Designing a nanobody against a bacterial DUF559 domain-containing protein

Target, a bacterial DUF559 domain-containing protein: MKENLKNLIKVTVRNLRKNQTKAEAKLWEALRGRQLQGKKFLRQFPIVFKWQNRERFIIADFYCHGAKLVVELDGGIHEQQKEYDELRDYVLKSLGLKVLRITNETIENDFEKALALIAFQLEK

Starting nanobody, numbered sequentially along its chain: QVQLVETGGGLVQAGGSLRLSCVASGGTSSIYIMGWFRQAPGKERDFVAGIDWDLETTYYQDSVKGRFTISRDNAKNTVYLQMNSLKPEDTAVYYCKAGLYPGKSLLSPYGVWGRGTLVTVSS

Co-folded model of the target and the binder:
């Protein structure tokens, strides 16, 4: 991995962890410390891959290595926007990762549903 | 700080065309993706189109494919939305968004928004 890319990832992750959204903070509080089914989650986790002969990266909102699960929080945008994220999802799936998207509305207004959705993915 | 200014909105008859512009200023070197969203009265803000400089690809909501084209001016940090064959259903405030965190989705809550430009499509 190129040194410039490593530094960009490091700075970006640091800034994201300092500037987390309210929904991210709420979910992190419930996931940290192996609180959900004993699984370890990381936040703002970089996933490096090659695309068109260059190294690229995605920063997952939350990642559980043991379940190969990425959890992404969407900023109140409806289901019709999922085509925009199809390339992102294709990349993650090609790396053997499951992707669960949860809206900020669900986090804020039906948090138990959000945790149930994540727990279901952990059982697979 | 990155600021975004949208222009080009207005009133147009169905079947007509408009071209929206979004000019980014400030610390624009951190922008890796830009896109357009729209919000009709009483509705949530919806994605319309995006252009990713890092992956060199464009994205479109199904309802606008073939009618709208997003493009960019590399030298000026400007993105454009060419809207053709406009329908009354396209009536909305159109917002520009810039992604400032490489590796994050444009649909995430991160980034900066413009103030919006109104597009009204009449029958």
């Amino acid at each position: 991995m190129k040194e410039n890319l490593k530094n960009l990832i490091k700075v970006t992750v640091r800034n994201l962890r300092k500037n987390q959204t309210k929904a991210e903070a709420k979910l992190w509080e419930a996931l940290r410390g192996r609180q959900l089914q004993g699984k370890k989650f990381l936040r703002q986790f970089p996933i490096v891959f090659k695309w068109q002969n260059r190294e690229r990266f995605i920063i997952a909102d939350f990642y559980c290595h043991g379940a190969k699960l990425v959890v992404e929080l969407d900023g109140g945008i409806h289901e019709q926007q999922k085509e925009y994220d199809e390339l992102r999802d294709y990349v993650l799936k090609s790396l053997g990762l499951k992707v669960l998207r949860i809206t900020n509305e669900t986090i804020e207004n039906d948090f138990e549903k959000a945790l149930a959705l994540i727990a279901f993915q952990l059982e697979k | 700080q990155v600021q975004l200014v949208e222009t080009g909105g207005g009133l147009v008859q169905a079947g007509g065309s408009l071209r929206l512009s979004c000019v980014a200023s400030g610390g624009t070197s951190s922008i890796y993706i830009m896109g357009w969203f729209r919000q009709a009265p009483g509705k949530e803000r919806d994605f319309v189109a995006g252009i990713d400089w890092d992956l060199e690809t464009t994205y479109y909501q199904d309802s606008v494919k073939g009618r709208f084209t997003i493009s960019r001016d590399n030298a000026k940090n400007t993105v454009y939305l060419q809207m053709n064959s406009l329908k009354p259903e396209d009536t909305a405030v159109y917002y520009c968004k810039a992604g400032l965190y490489p590796g994050k989705s444009l649909l995430s809550p991160y980034g900066v928004w413009g103030r919006g430009t109104l597009v009204t499509v009449s029958s």

All structures and outcomes here come from a prediction model, not from measurement, and real binding may differ.

Binder I33 rests on target Y84, binder D54 makes a backbone hydrogen bond to target R56, and binder T57 grazes target L87. Does I33Q+D54F+T57F leave binding intact?

Prediction: Yes, and it improves it, so these substitutions are kept. Q33 has no stable contact, but the binder's F54 adds packing against target L5, R56 and F57, and its F57 covers target E83, Y84 and L87. Burying more greasy surface probably helps.

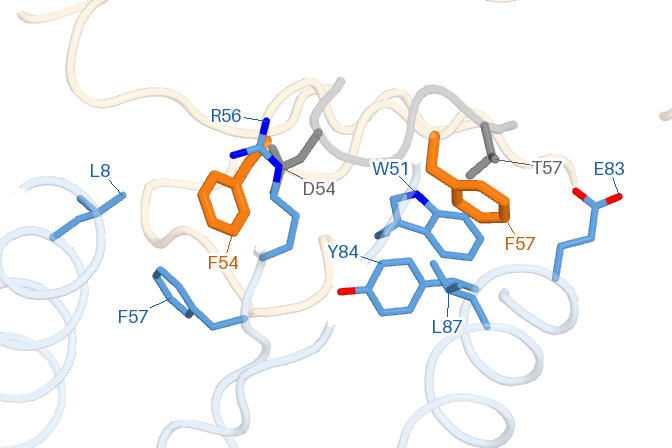
D54F+T57F near target R56, F57, Y84 and L87, with old side chains gray, new ones orange and target residues blue. Here and below, any dashes link polar atoms that lie close in one sampled model; the text follows the consensus of the predictions, so the two can differ.

Binder E56 forms salt bridges with target R54 and R56, while binder G103 pairs backbone to backbone with target I59. How does E56Y+G103Y affect affinity?

Prediction: Affinity decreases sharply. Y56 trades the salt bridges for hydrogen bonds, and Y103 lies against target I58, R88 and L92 without the backbone pairing. A side chain at 103 may hold the loop off the target's strand.

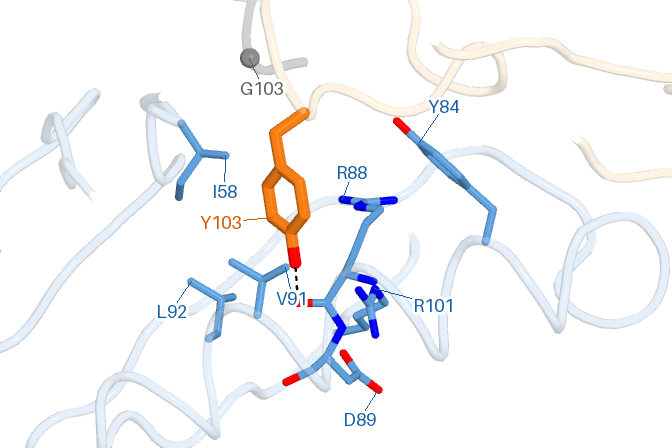
G103Y near target I58, R88 and L92.

Binder F57 covers target E83, Y84 and L87, and binder S105 hydrogen-bonds to target Q81 and touches Y84. Does F57N+S105V impair binding?

Prediction: Yes, severely. The model finds no reliable way to dock this variant. Losing hydrophobic cover at 57 or a polar group at 105 could be responsible.

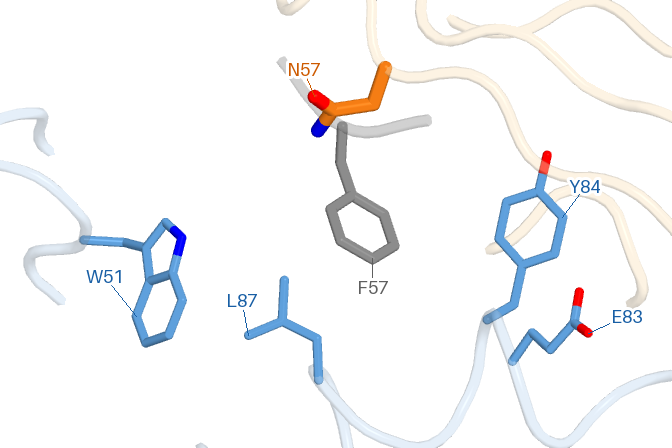
F57N near target E83, Y84 and L87.

Binder L55 touches target W51, R56 and Y84, and binder Y101 lies along target T12, N15 and L16. Binder K104 reaches target L16, Q44 and I59 and forms a salt bridge with D61. Does L55H+Y101Q+K104N raise, lower or preserve binding?

Prediction: It lowers it greatly, leaving no trustworthy bound arrangement. Several hydrophobic surfaces and a charge change together, so no single substitution can be blamed.

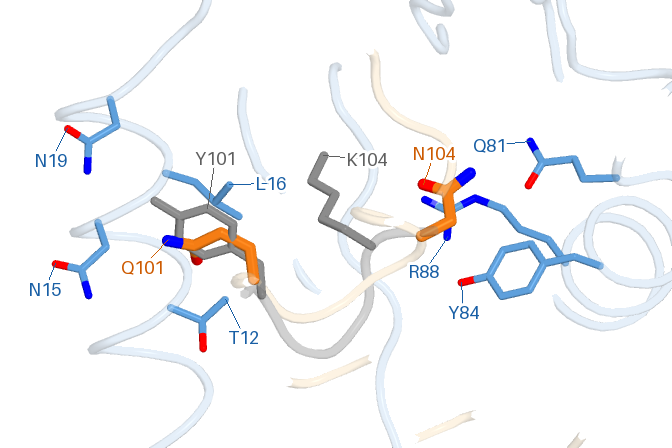
Y101Q+K104N, laid onto the earlier design's pose, near target T12, N15, L16 and Y84.

Beside binder Y101 and its contacts with target T12, N15 and L16, binder P102 nestles against target L8, T12 and F57. Is Y101I+P102M worth pursuing?

Prediction: No, it binds far worse, and its placement is uncertain. Both replacements are hydrophobic, which suggests that tyrosine's shape or proline's stiffness matters beyond greasiness.

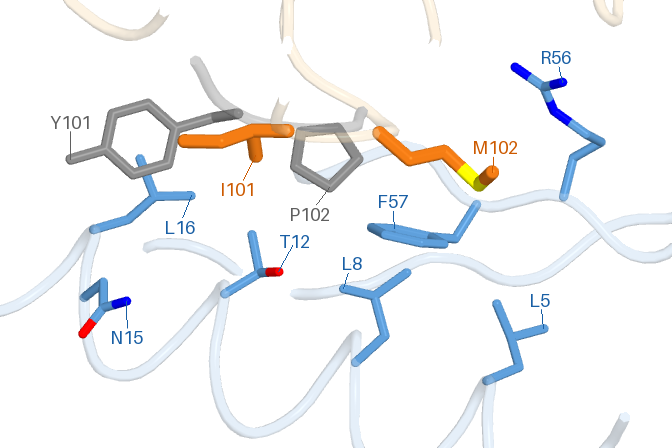
Y101I+P102M near target L8, T12, L16 and F57.

Binder E56 pairs with target R54 and R56, and binder S105 hydrogen-bonds to target Q81. Does E56L+S105I leave binding intact?

Prediction: No, it impairs binding. L56 touches target Q52, and I105 sits against target H78 and Y84. Their packing apparently fails to repay the lost polar bonds.

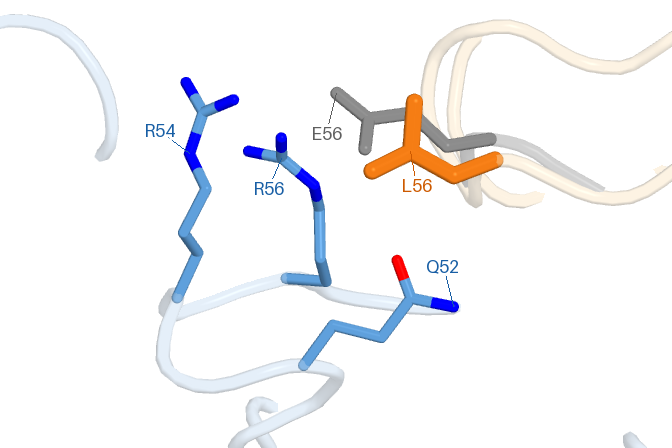
E56L near target Q52, R54 and R56.

Binder W53 has no lasting contact with the target, and binder L107 leans on target Q81. What does W53F+L107G do to affinity?

Prediction: Affinity increases, making this the best design so far. F53 also stays clear of the target, while G107 hydrogen-bonds to target Q81 through its backbone. Glycine may let the loop settle closer, though its share of the gain is unknown.

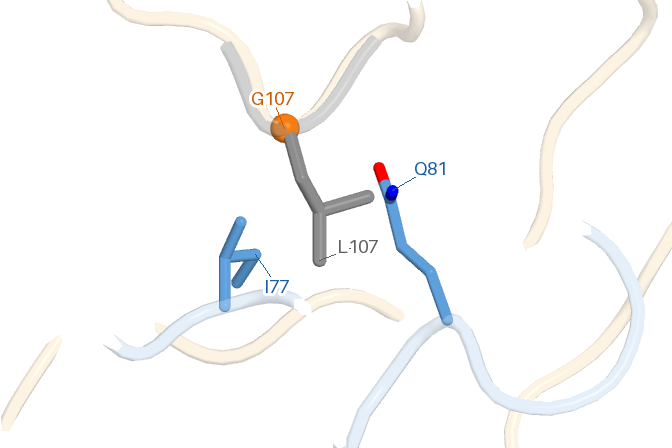
L107G near target I77 and Q81.

Binder D52 skims target Y84, and binder G103 holds its backbone pairing with target I59. Does D52S+G103H impair binding?

Prediction: Yes, binding is badly impaired. S52 packs against target Y84. H103 still hydrogen-bonds to target I59, but the pairing between backbones disappears, as with tyrosine, again suggesting a need for glycine.

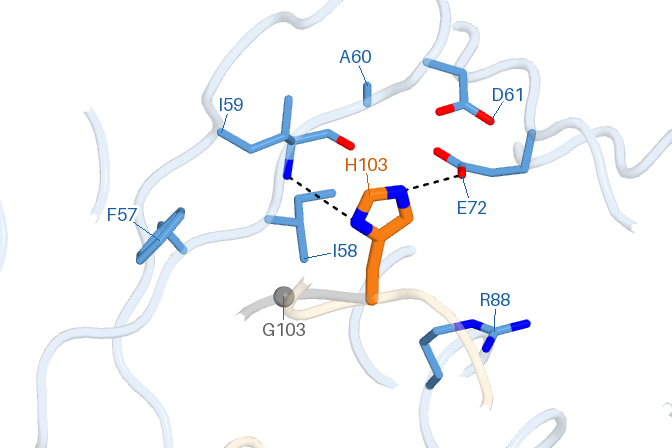
G103H near target I58, I59 and R88.

Binder E56 pairs with target R54, binder Y101 covers target T12, N15 and L16, and binder S105 bonds to target Q81. Does E56D+Y101R+S105V raise, lower or preserve binding?

Prediction: It lowers it substantially. R101 gains salt bridges with target E24 and D61 but leaves T12 and N15. The shorter D56 loses its salt bridge, and V105 loses the hydrogen bond. The new charge pairs seem insufficient compensation.

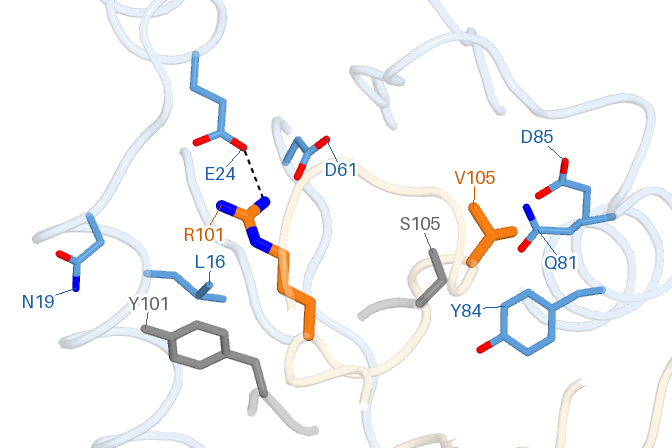
Y101R+S105V near target L16, E24, D61, Q81 and Y84.

Binder Y32 touches target L8, and binder Y59 spreads over target Q81, E83 and Y84. Is Y32L+Y59D worth pursuing?

Prediction: No, it binds worse. L32 loses its hold on the target, while D59 hydrogen-bonds to the backbone of target K82, E83 and Y84. Lost aromatic packing, or an acid beside target E83, may outweigh those bonds.

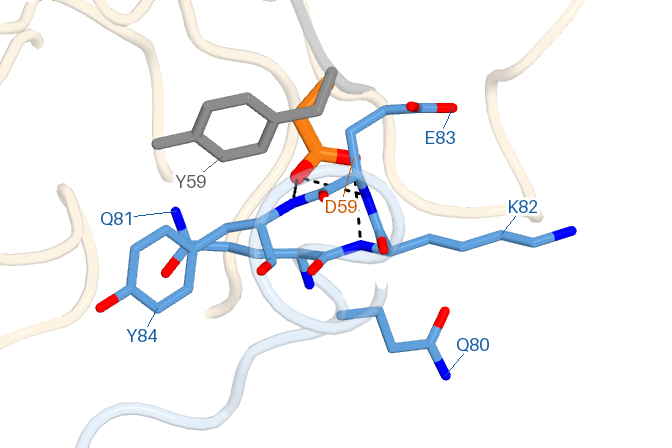
Y59D near target K82, E83 and Y84.

Binder G103 pairs with target I59, and binder K104 bonds to target Q44, I59, D61 and Y84. Does G103W+K104M leave binding intact?

Prediction: No, it weakens binding drastically. W103 packs among target F49, I58, L87, R88 and V91, but the backbone pairing goes, and M104 retains only target L16. Hydrophobic bulk seems a poor replacement for this polar network.

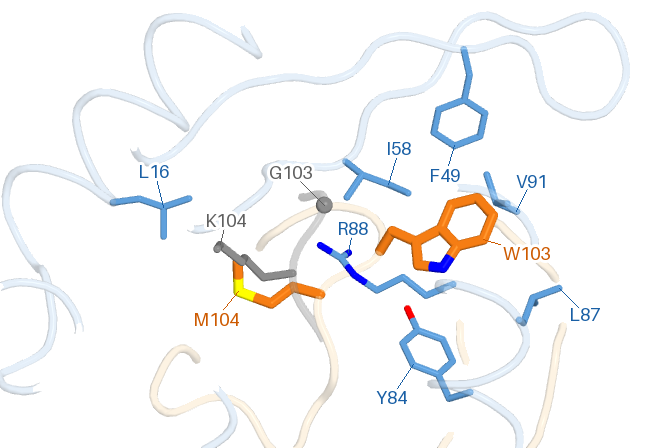
G103W+K104M near target L16, F49, I58 and R88.

Binder Y32 rests on target L8, and binder S105 contacts target Q81 and Y84. How does Y32I+S105N affect affinity?

Prediction: Affinity decreases steeply. N105 hydrogen-bonds to target D85 instead of Q81, I32 merely brushes target L16, and binder P102 also slips off target L8. These shifts do not readily explain so large a drop.

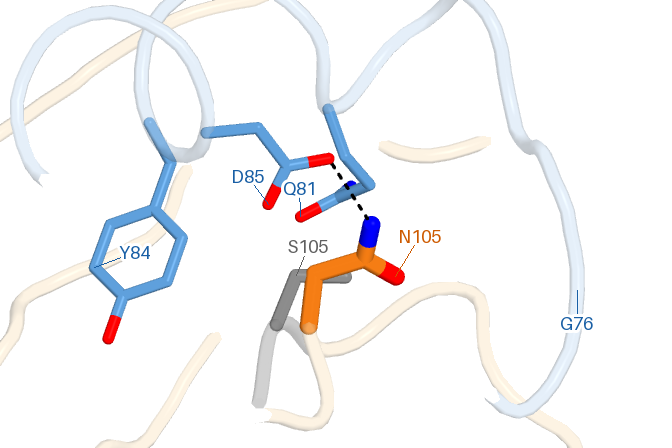
S105N, with the old binder laid onto the new pose, near target Q81, Y84 and D85.

Binder S105 bonds to target Q81, and binder P109 sits on target T21. Does S105K+P109T impair binding?

Prediction: No, it improves binding, and both substitutions are carried forward. K105 forms salt bridges with target D74 and D85 while packing on Q81 and Y84. T109 hardly meets the target, so lysine's reach to those acids is the likelier cause, despite the nearby positive charge of target R101.

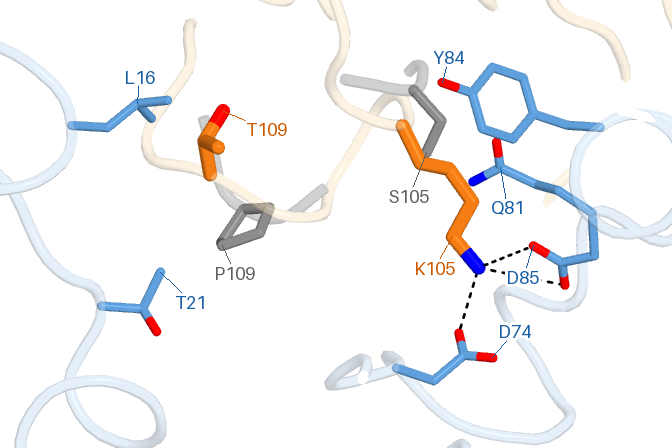
S105K+P109T near target T21, D74, Y84 and D85.

Binder F54 lies on target R56 and F57, and the binder's own F57 lies on target Y84 and L87. Does F54V+F57V raise, lower or preserve binding?

Prediction: It roughly preserves it, and the best design so far stands. V54 keeps the backbone bond to target R56, and V57 still touches target L87. Aromatic rings appear dispensable here when smaller hydrophobic side chains replace them.

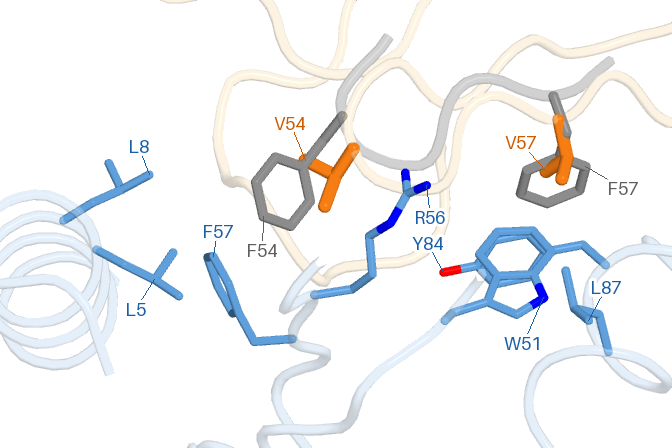
F54V+F57V near target R56, F57, Y84 and L87.

Binder E56 now just grazes target Q52, binder Y101 covers target T12, N15 and L16, and binder S108 skims target T21 and E24. Is E56Y+Y101V+S108D worth pursuing?

Prediction: No, it binds worse. Y56 gains contacts with target R54 and R56, but V101 reaches only target L16, and D108 sits near target E79. Reduced packing and repulsion between the acids are both plausible costs.

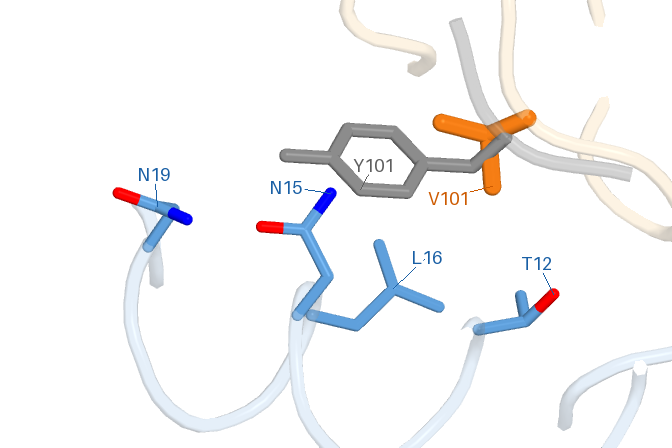
Y101V near target T12, N15 and L16.

Binder F54 packs against target R56 and F57, binder T58 brushes target E83, and the backbone of binder L106 bonds to target Q81. Does F54Y+T58Y+L106K leave binding intact?

Prediction: No, it impairs binding heavily. Y54 adds a hydrogen bond to target F57, and Y58 changes little. K106 loses the bond to target Q81, and binder K104 loses its bonds to target I59 and Y84, suggesting that their shared loop is disturbed.

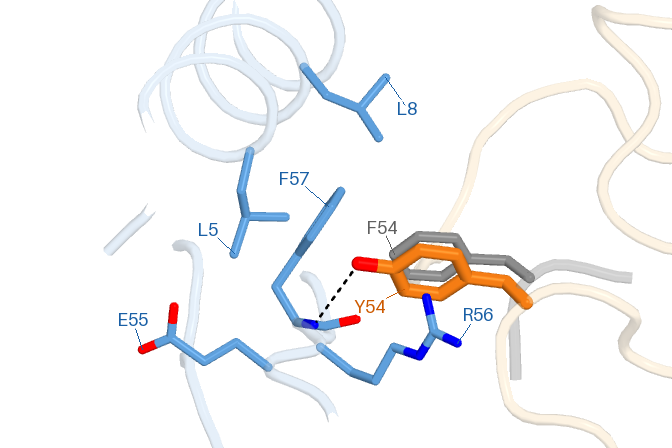
F54Y near target R56 and F57.

Binder F57 covers target Y84 and L87, binder K105 pairs with target D74 and D85, and binder T109 grazes target L16 and T21. What does F57W+K105Y+T109L do to affinity?

Prediction: Affinity decreases. W57 extends to target W51, R88 and V91, L109 packs on target T21, and Y105 lies against target Y84, D85 and R88. The extra packing probably cannot make up for the vanished salt bridges.

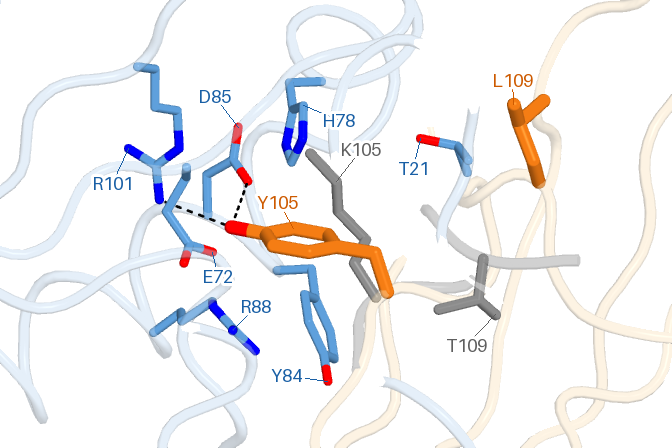
K105Y+T109L near target T21, Y84, D85 and R88.

Binder F54 contacts target R56 and F57, and binder K105 bridges target D74 and D85. Does F54W+K105N impair binding?

Prediction: Yes, binding is impaired. W54 reaches farther, to target L5 and L8, but N105 keeps only the packing on target Q81 and Y84. This again points to the value of lysine's charge.

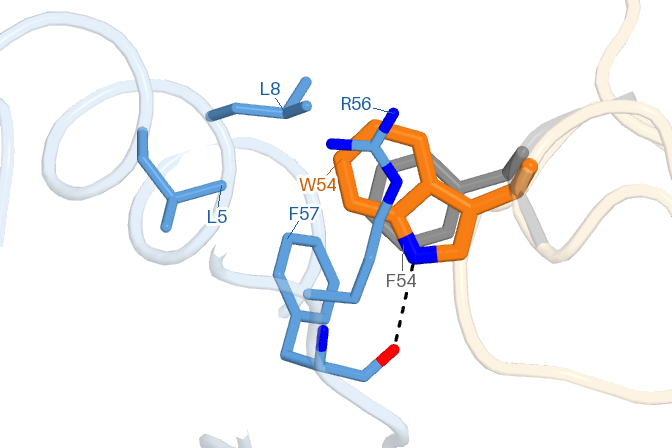
F54W near target L5, L8, R56 and F57.

The best design overall carries I33Q+W53F+D54F+T57F+S105K+L107G+P109T. It is predicted to bind far better than the starting nanobody, with a confidently modelled interface.

Its sequence: QVQLVETGGGLVQAGGSLRLSCVASGGTSSIYQMGWFRQAPGKERDFVAGIDFFLEFTYYQDSVKGRFTISRDNAKNTVYLQMNSLKPEDTAVYYCKAGLYPGKKLGSTYGVWGRGTLVTVSS

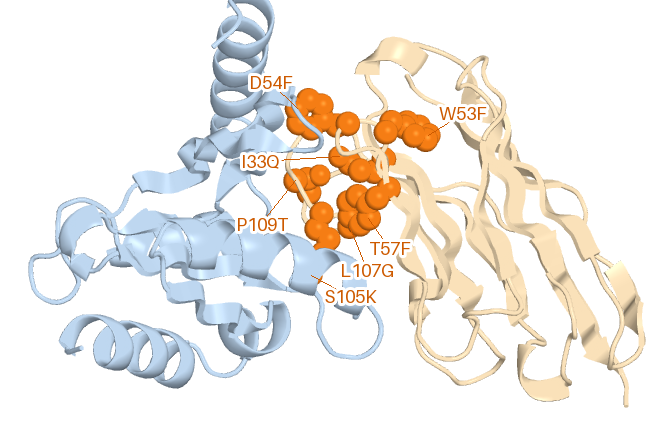
The whole final complex, with the target pale blue, the binder pale orange and side chains that differ from the start as orange spheres.

What does this target want from a binder? The predictions favor an interface built around the binder's CDR3 loop. Y101 and P102 cover the target helix from L8 to L16, G103 pairs with the backbone of target I59, K104 reaches target Q44 and D61, and K105 meets target D74 and D85. Glycine at 107 also appears compatible. In CDR2, they favor hydrophobic side chains at 54 and 57, facing target F57 and L87 respectively, with valine serving about as well as phenylalanine, and tyrosine at 59 against target Q81, E83 and Y84.

They disfavor bulk at 103, replacing Y101, and removing the charge from either lysine. Added packing repeatedly fails to rescue variants that lose backbone bonds or salt bridges. Since every trial combines substitutions, these preferences for individual positions remain inferences.